Engineer: What is the target, and where does the binder sit?

Analyst: It is a bacterial L-lysine 2,3-aminomutase, possibly just one domain. The binder, a nanobody, sits across a few helices and their adjoining loops, where hydrophobic side chains lie among acidic ones. All structures and changes in binding here come from computation, not measurement.

Engineer: These are the sequences, numbered sequentially rather than by an antibody scheme.

Target: MRKREVGTCNRESNSLEHGLAYIEKNRAIDDVILSGGDPLLLDTESIDRILSKLKSFDHVEVIRIHTRVLCTLPSRITDNLVSVLKKYHPLYINTHFNHPLEITDMAASACAMLADAGIPLGCQTVLLKGINDTPEVMTELMKGLIRMRVRPYYLHHPDPVAGTAHLRPSLETGLNIIKSMRGHISGIAIPHYVIDLPGGYGKVPVTPEYIKSLDGNKAVVENYQGHRCQYLF

Starting nanobody: EVQLVESGGGLVQAGESLRLSCAASGSSSSRGTMGWYRQPPGKQREGVAAISKGGGTYYAESVKGRFAISKANAKNTVYLQMNSLRPEDTAVYYCKVWALRDSYWGQGTQVTVSS

Backbone model:
Amino acid sequence: MRKREVGTCNRESNSLEHGLAYIEKNRAIDDVILSGGDPLLLDTESIDRILSKLKSFDHVEVIRIHTRVLCTLPSRITDNLVSVLKKYHPLYINTHFNHPLEITDMAASACAMLADAGIPLGCQTVLLKGINDTPEVMTELMKGLIRMRVRPYYLHHPDPVAGTAHLRPSLETGLNIIKSMRGHISGIAIPHYVIDLPGGYGKVPVTPEYIKSLDGNKAVVENYQGHRCQYLF
Amino acid sequence: EVQLVESGGGLVQAGESLRLSCAASGSSSSRGTMGWYRQPPGKQREGVAAISKGGGTYYAESVKGRFAISKANAKNTVYLQMNSLRPEDTAVYYCKVWALRDSYWGQGTQVTVSS
Repeated sequence: MRKREVGTCNRESNSLEHGLAYIEKNRAIDDVILSGGDPLLLDTESIDRILSKLKSFDHVEVIRIHTRVLCTLPSRITDNLVSVLKKYHPLYINTHFNHPLEITDMAASACAMLADAGIPLGCQTVLLKGINDTPEVMTELMKGLIRMRVRPYYLHHPDPVAGTAHLRPSLETGLNIIKSMRGHISGIAIPHYVIDLPGGYGKVPVTPEYIKSLDGNKAVVENYQGHRCQYLF
Repeated sequence: EVQLVESGGGLVQAGESLRLSCAASGSSSSRGTMGWYRQPPGKQREGVAAISKGGGTYYAESVKGRFAISKANAKNTVYLQMNSLRPEDTAVYYCKVWALRDSYWGQGTQVTVSS
């Protein structure tokens, strides 16, 4: 799949139109992400026009919306908004939750409205030192997400940004969190722990090493309890 | 087993302050994240505040700026300072210790804020 991200911040009003025109001409683009500002803070009529335009491109196979609204402003998810969004399947919504305390009754209700309309929900979480960087807190968050029908998608290691270094844990912290979940909670609740490579070289998963050796058609594999088994492949 | 005992609840007028305490006892109670939840009348339990082992704090939006969570590690005690109380803060307040498999909860302490 070839994807394109389109920002919906309209400080420069033609930047959205430029992005849409680019997608129209570049038929290799089949996966479109609406992001920037927050797309769901646009009025419902504007959202309808943008999605209608994207759907008119016969090469666009999927539309994704990245939004914080389910956590930060769940009241924005109205029956009217949902009635518009569900016209544009396949449509996916990715949202953000970083702590179990953010899972409120209003957030859960908003997620339910979207899920009841057949819109798949995913979540991106940032691993934050001193906030959510323990197995106990992160496990409760991940379980809370699946209870709202929100699939944990990514757990991001924080990018190195000036003024936020105190929030960056070690990679070992993130690995230990993933390790603590594997074999202890449902696999559907375990996110991909990822880093963004510097220089725009992309996002890569960071995983515990479960394969201890490979030799011909066999591997020695260690499970979450340290038990080693041979696996023939 | 971890036991959690809350204290400091009571009846106050709007605009006043209360300080809740939660003493943790039992095995391995001196480690991990601790926090407070509350259950308003006729509503589900909701999160209020959490404090990590290293002292990092997190607050529900409805209490940010009014409530402060703190910890006395030597006493295995967590505190919730509740300032500028409003009638909507009326709830049973529960202490919580996050644990990997099951979290531990206190029995709760009633806070009632009259107008």

What holds them together?

Analyst: In the binder's CDR2, Y58 lies against target H99, L101, E102 and I131. In CDR3, W98 covers target E136, V137 and E140, and K96 forms a salt bridge with E140. Framework Y37 touches L101 and hydrogen-bonds to E140. Each step is compared with the parent, the best design so far. Edited positions are the binder's, and their partners are the target's.

Engineer: The first step is G56D, at a CDR2 glycine that grazes G130. What happens?

Analyst: It is predicted to weaken binding sharply, leaving no reliable pose. The turn may need glycine's flexibility or small size.

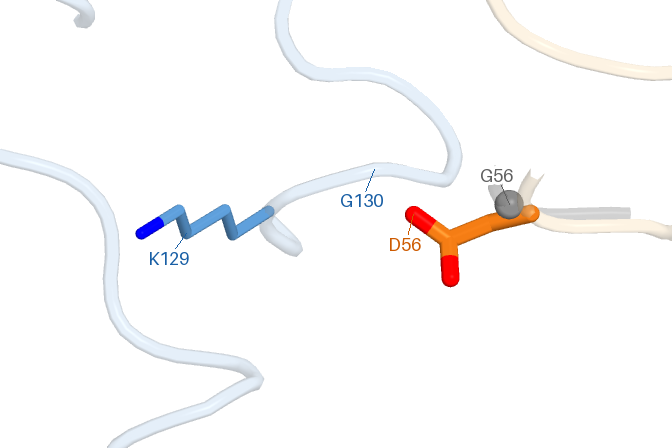
G56D near target K129 and G130, with the old side chain gray, the new one orange and target residues blue. In every panel, a dashed line is a polar contact in that particular model; the text counts only contacts that most of the models share.

Engineer: What about T33N+A99M? T33 in CDR1 rests on V137, and A99 in CDR3 brushes E136.

Analyst: This is expected to be a much weaker binder, with no trustworthy placement. Asparagine lacks threonine's methyl group and methionine adds bulk, so either could be responsible.

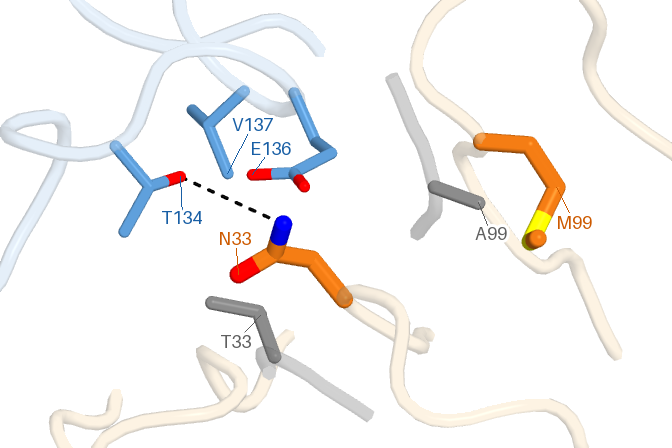
T33N+A99M with target T134, E136 and V137.

Engineer: Take T33K+A50P+G56T+R101K. Besides T33 on V137, the contacts are faint: A50 in CDR2 with H99 and L101, G56 with G130, and R101 in CDR3 with H184.

Analyst: Predicted binding weakens greatly, and the pose becomes uncertain. Proline might distort the strand at position 50, but the edits cannot be separated.

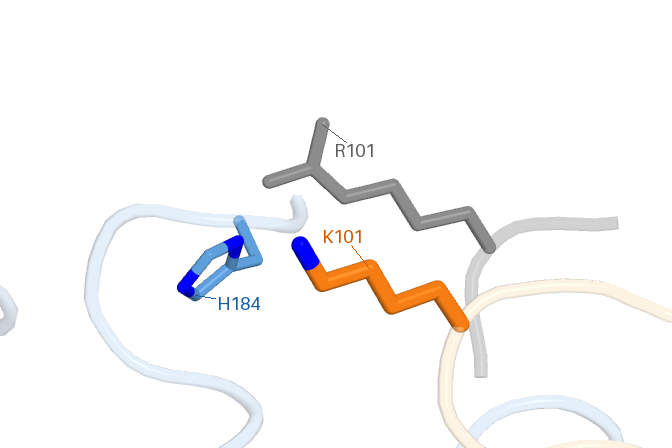
R101K near target H184, with the variant laid onto the parent's pose.

Engineer: And S52Q? This CDR2 serine hydrogen-bonds to the backbone of G130.

Analyst: That edit is predicted to strengthen binding, and it enters the parent. Q52 hydrogen-bonds to D133 and T134 and lies against T134 and V137. Its longer, neutral side chain probably reaches partners that serine cannot. Binder W98 also trades E136 for H99, P100 and L101.

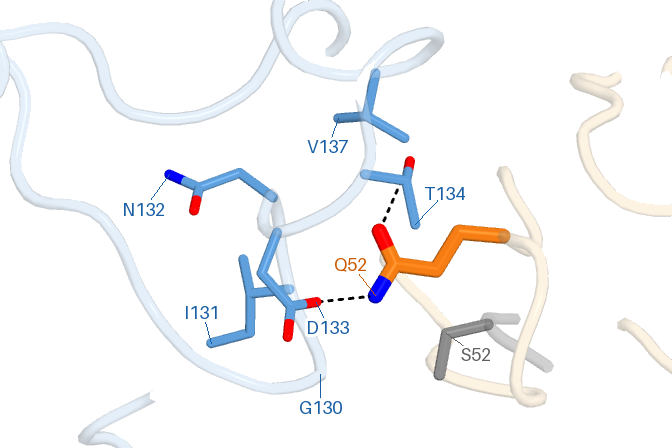
S52Q beside target G130 through T134 and V137.

Engineer: Next comes T33N+Q52D+Y58T+L100M. T33 now only skims E136 and V137, Q52 has those hydrogen bonds, and Y58 covers the L101 patch. L100 in CDR3 touches P135 and T139, its backbone bonding to K143.

Analyst: A far weaker binder is expected, and no pose is dependable. Plausibly, aspartate is repelled by D133 and threonine cannot replace an aromatic ring, though neither edit is isolated.

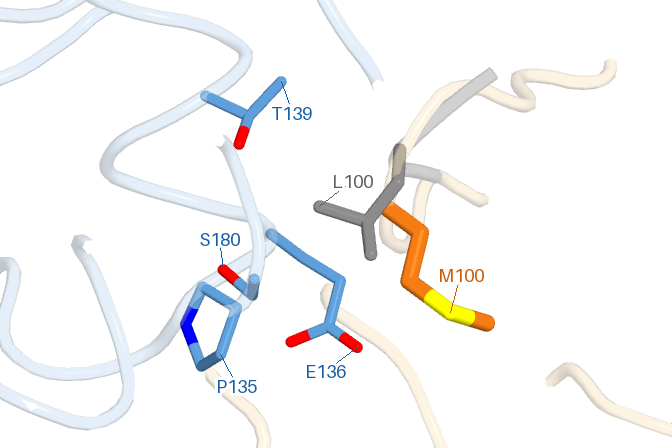
L100M with target P135, E136, T139 and S180, the variant laid onto the parent's pose.

Engineer: How does S103E fare? That CDR3 serine has only a glancing contact with E140.

Analyst: On its own it is predicted to weaken binding severely, with no credible placement. A new negative charge may repel E140 or compete for binder K96.

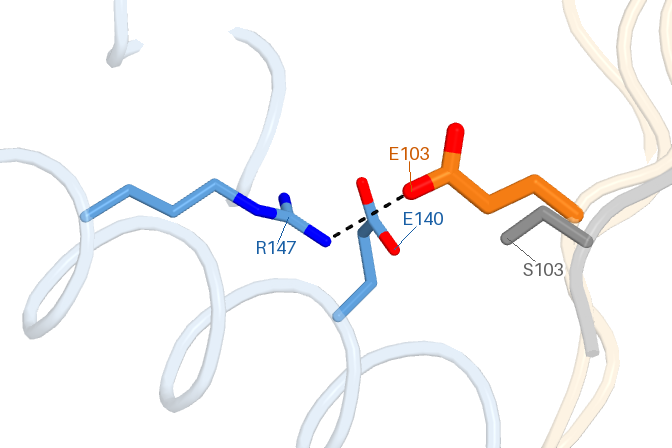
S103E near target E140 and R147.

Engineer: Suppose G56Y+S103D, at the residues bordering G130 and E140.

Analyst: The prediction is much weaker binding and an unresolved pose. Both explanations from the single edits could apply: glycine is lost at 56, and an acid arrives near E140.

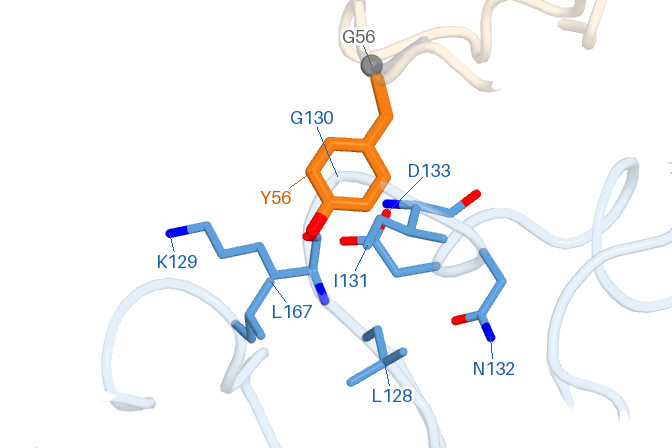
G56Y near target L128 through D133 and L167, with the variant laid onto the parent's pose.

Engineer: Consider A50I+Q52W+Y58L+R101Y. A50 touches L101, Q52 bonds to D133 and T134, Y58 covers the L101 patch, and R101 just reaches K143.

Analyst: The set is expected to make a much weaker binder, which cannot be placed with confidence. Losing both the amide at 52 and the ring at 58 may outweigh any added hydrophobic surface.

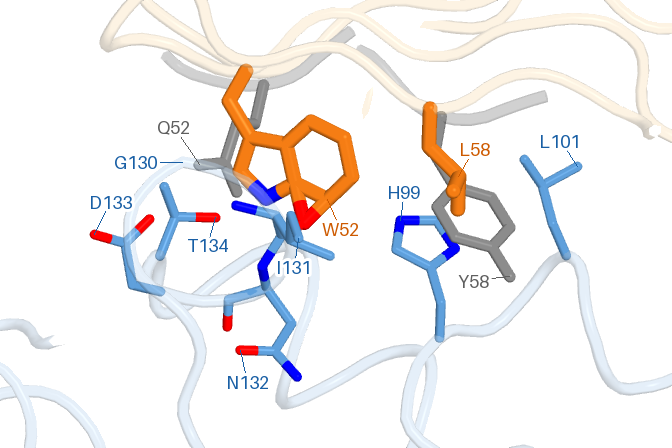
Q52W+Y58L with target H99, L101 and G130 through T134.

Engineer: What does K96N+L100H do? K96 pairs with E140, and L100 lies on P135 and T139.

Analyst: Binding is predicted to weaken heavily, and no convincing pose remains. Asparagine cannot form the salt bridge, a likely cost, although histidine may contribute too.

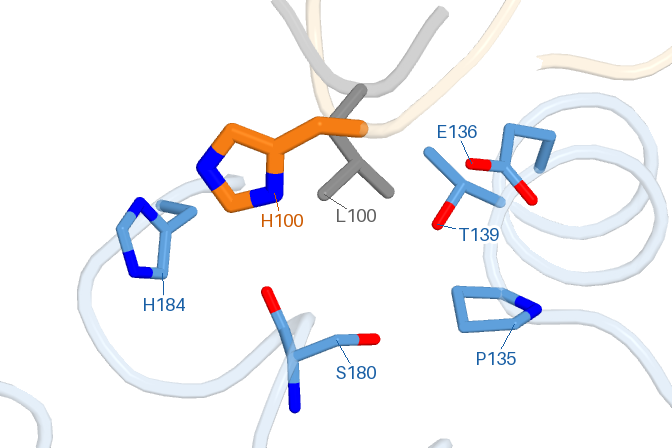
L100H with target P135, E136, T139, S180 and H184, the variant laid onto the parent's pose.

Engineer: Now K53L+Y58P+L100Y+R101K. K53 in CDR2 grazes T134, Y58 covers the L101 patch, L100 meets P135 and T139, and R101 brushes K143.

Analyst: Together they are predicted to weaken binding greatly, without a settled pose. Proline at 58 is a suspect, since it removes the aromatic ring and constrains the backbone.

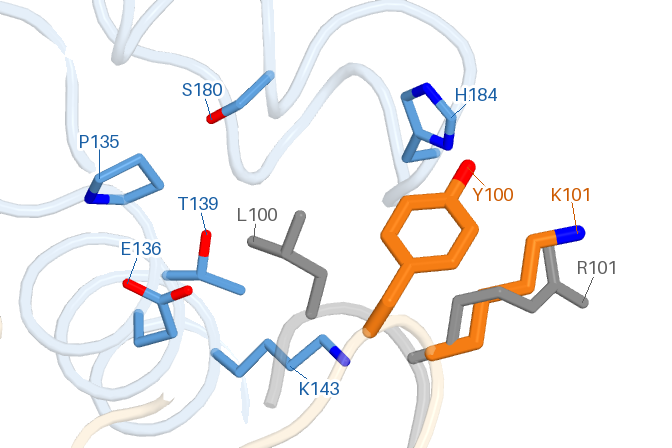
L100Y+R101K with target P135, E136, T139, K143, S180 and H184, the variant laid onto the parent's pose.

Engineer: And T33D+T57R+Y58F+K96Y? T33 skims E136 and V137, T57 in CDR2 skims G130, Y58 hydrogen-bonds to E102, and K96 pairs with E140.

Analyst: This should be a far weaker binder by prediction, with its position left in doubt. Adding an acid near E136 while removing the partner of E140 probably suits this acidic helix poorly. The result says little about Y58F itself.

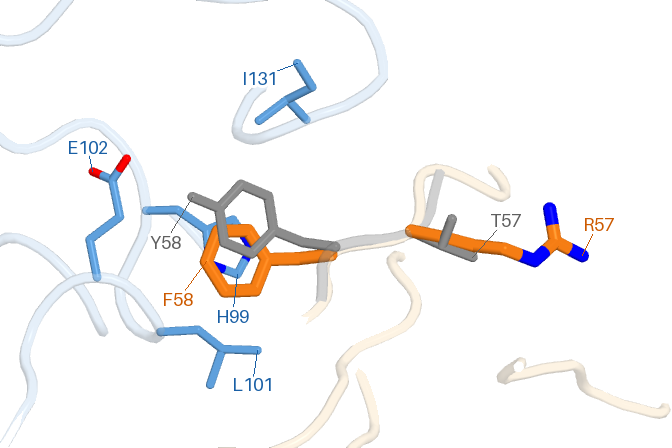
Y58F+T57R with target H99, L101, E102 and I131, the variant laid onto the parent's pose.

Engineer: T33L+L100I sounds modest. T33 sits lightly against E136 and V137, and L100 against P135 and T139.

Analyst: It is predicted to weaken binding substantially, and no reliable pose emerges. Leucine may crowd position 33, or isoleucine's branching may fit badly at 100, but there are no contacts to settle it.

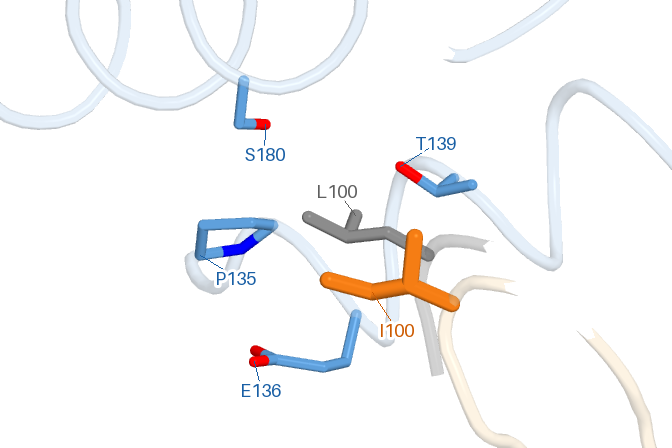
L100I with target P135, E136, T139 and S180.

Engineer: How about Q52G+G55D+Y58F+W98Y? Q52 bonds to D133 and T134, G55 in CDR2 has no lasting contact, Y58 bonds to E102, and W98 spans H99, P100, L101, V137 and E140.

Analyst: A weaker binder is expected. G52 merely grazes G130, and D55 finds no steady partner. F58 loses I131 and the hydrogen bond to E102, while Y98 keeps only P100, V137 and E140. Losing glutamine's hydrogen bonds is a plausible cause, given what S52Q shows.

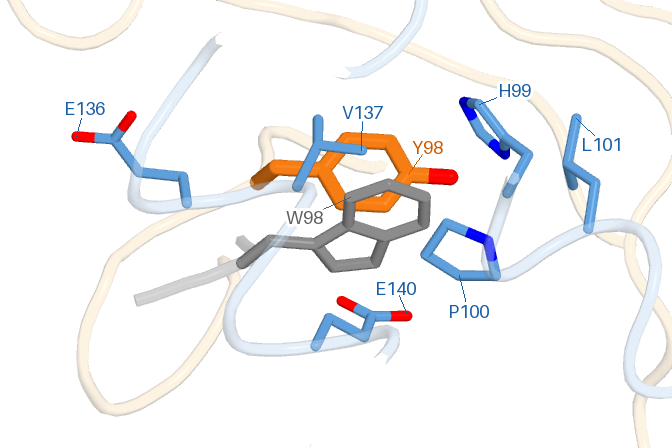
W98Y with target H99, P100, L101, E136, V137 and E140.

Engineer: What of T57S, where threonine hardly meets G130?

Analyst: Predicted binding is essentially unchanged, so the parent stays. Serine makes the same faint contact, suggesting that the methyl group does little here.

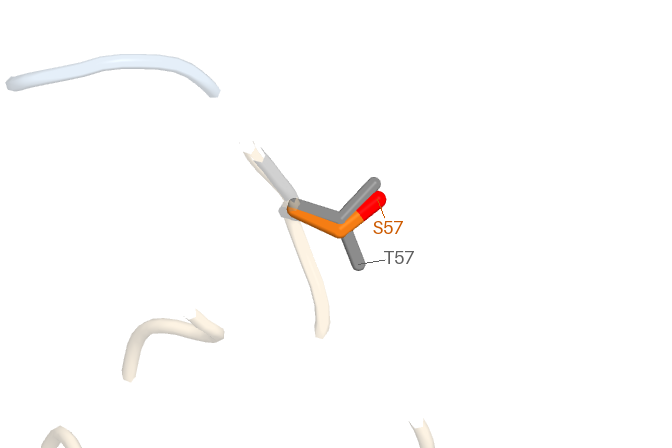
T57S, with no target residue close enough to draw.

Engineer: Then Y58F+W98F. Y58 covers H99, L101, E102 and I131 and hydrogen-bonds to E102, while W98 stretches from H99 across to E140.

Analyst: The pair is expected to give a stronger binder, and both edits carry forward. F58 covers the same patch without the hydrogen bond, so the hydroxyl appears dispensable. F98 settles on E136, V137 and E140. Binder Y37 hydrogen-bonds to E140, and Q52 gains a bond to the backbone of I131. The smaller rings may let their neighbors seat better, though neither edit can take the credit alone.

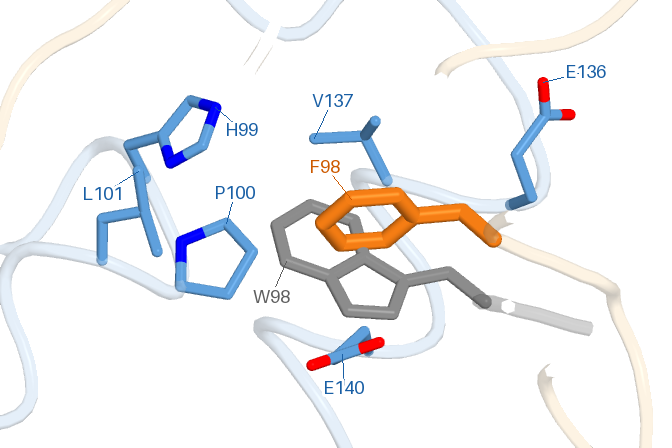
W98F with target H99, P100, L101, E136, V137 and E140.

Engineer: What follows from G54R+A99S+L100Q+R101K? G54 in CDR2 has no steady contact, A99 brushes E136, L100 rests on P135, and R101 skims K143 and H184.

Analyst: They are predicted to strengthen binding, and this variant becomes the parent. Q100 lies against P135 and T139 and hydrogen-bonds to T139 and to both the side chain and backbone of S180. The backbones of Q100 and K101 bond to K143. R54 makes no steady contact, and S99 still only brushes E136. Binder T33 gains a hydrogen bond to E136, while Y37 loses its bond to E140. Glutamine looks like the main contributor, keeping leucine's contact while reaching polar partners, but it is not tested alone.

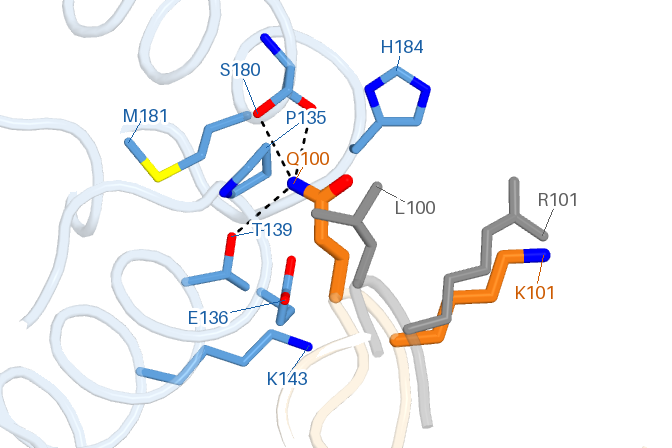
L100Q+R101K with target P135, E136, T139, K143, S180, M181 and H184.

Engineer: And T33L+A50F+R54H+F58V? T33 bonds to E136 and touches V137, A50 grazes H99 and L101, R54 has no steady partner, and F58 covers the L101 patch.

Analyst: The expectation is a much weaker binder, in a different pose. L33 now meets L73, S75 and R76, F50 meets L41 and L73, and V58 meets L41, T72 and L73. H54 has no steady contact. Losing the hydroxyl at 33 and the ring at 58 may release the original site, letting these hydrophobic residues settle elsewhere.

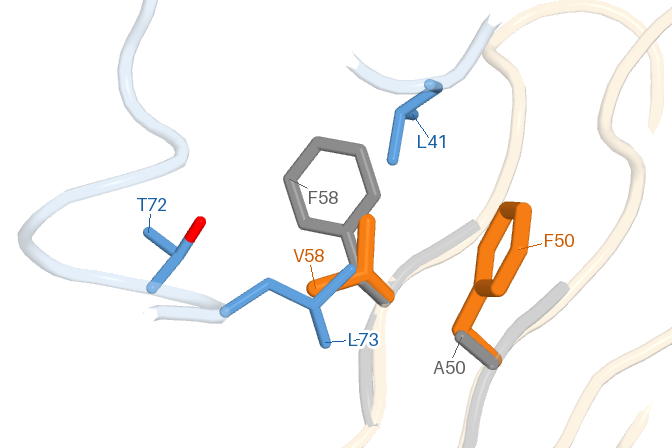
F58V+A50F with target L41, T72 and L73, the parent laid onto the new pose.

Engineer: Which design is best overall?

Analyst: The one with S52Q+G54R+Y58F+W98F+A99S+L100Q+R101K. It is expected to be a far stronger binder than the start, although confidence in its modelled interface is only moderate.

Its sequence is: EVQLVESGGGLVQAGESLRLSCAASGSSSSRGTMGWYRQPPGKQREGVAAIQKRGGTFYAESVKGRFAISKANAKNTVYLQMNSLRPEDTAVYYCKVFSQKDSYWGQGTQVTVSS

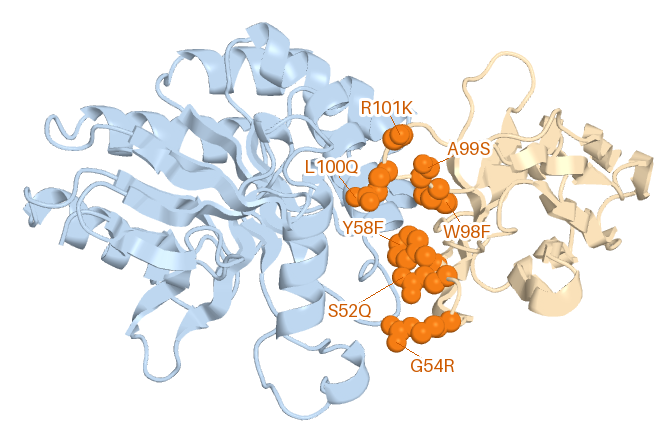
The whole final complex, with the target pale blue, the binder pale orange and side chains that differ from the start as orange spheres.

Engineer: So what does this target want from a binder?

Analyst: The predictions favor aromatic rings flanked by neutral hydrogen-bonding side chains. Binder F58 covers the patch around target L101 and I131, and F98 lies on E136 and E140. Glutamine suits position 52, reaching the loop around D133, and position 100, reaching T139 and S180. Lysine at 96 pairs with E140, and threonine at 33 bonds to E136. Framework Y37 and Q44 add contacts with L101 and D105.

They disfavor aspartate at 56 and glutamate at 103, each costly alone even though the original residues scarcely contact the target. With less certainty, since those edits come in groups, they also argue against replacing T33 or K96 and against a nonaromatic residue at 58.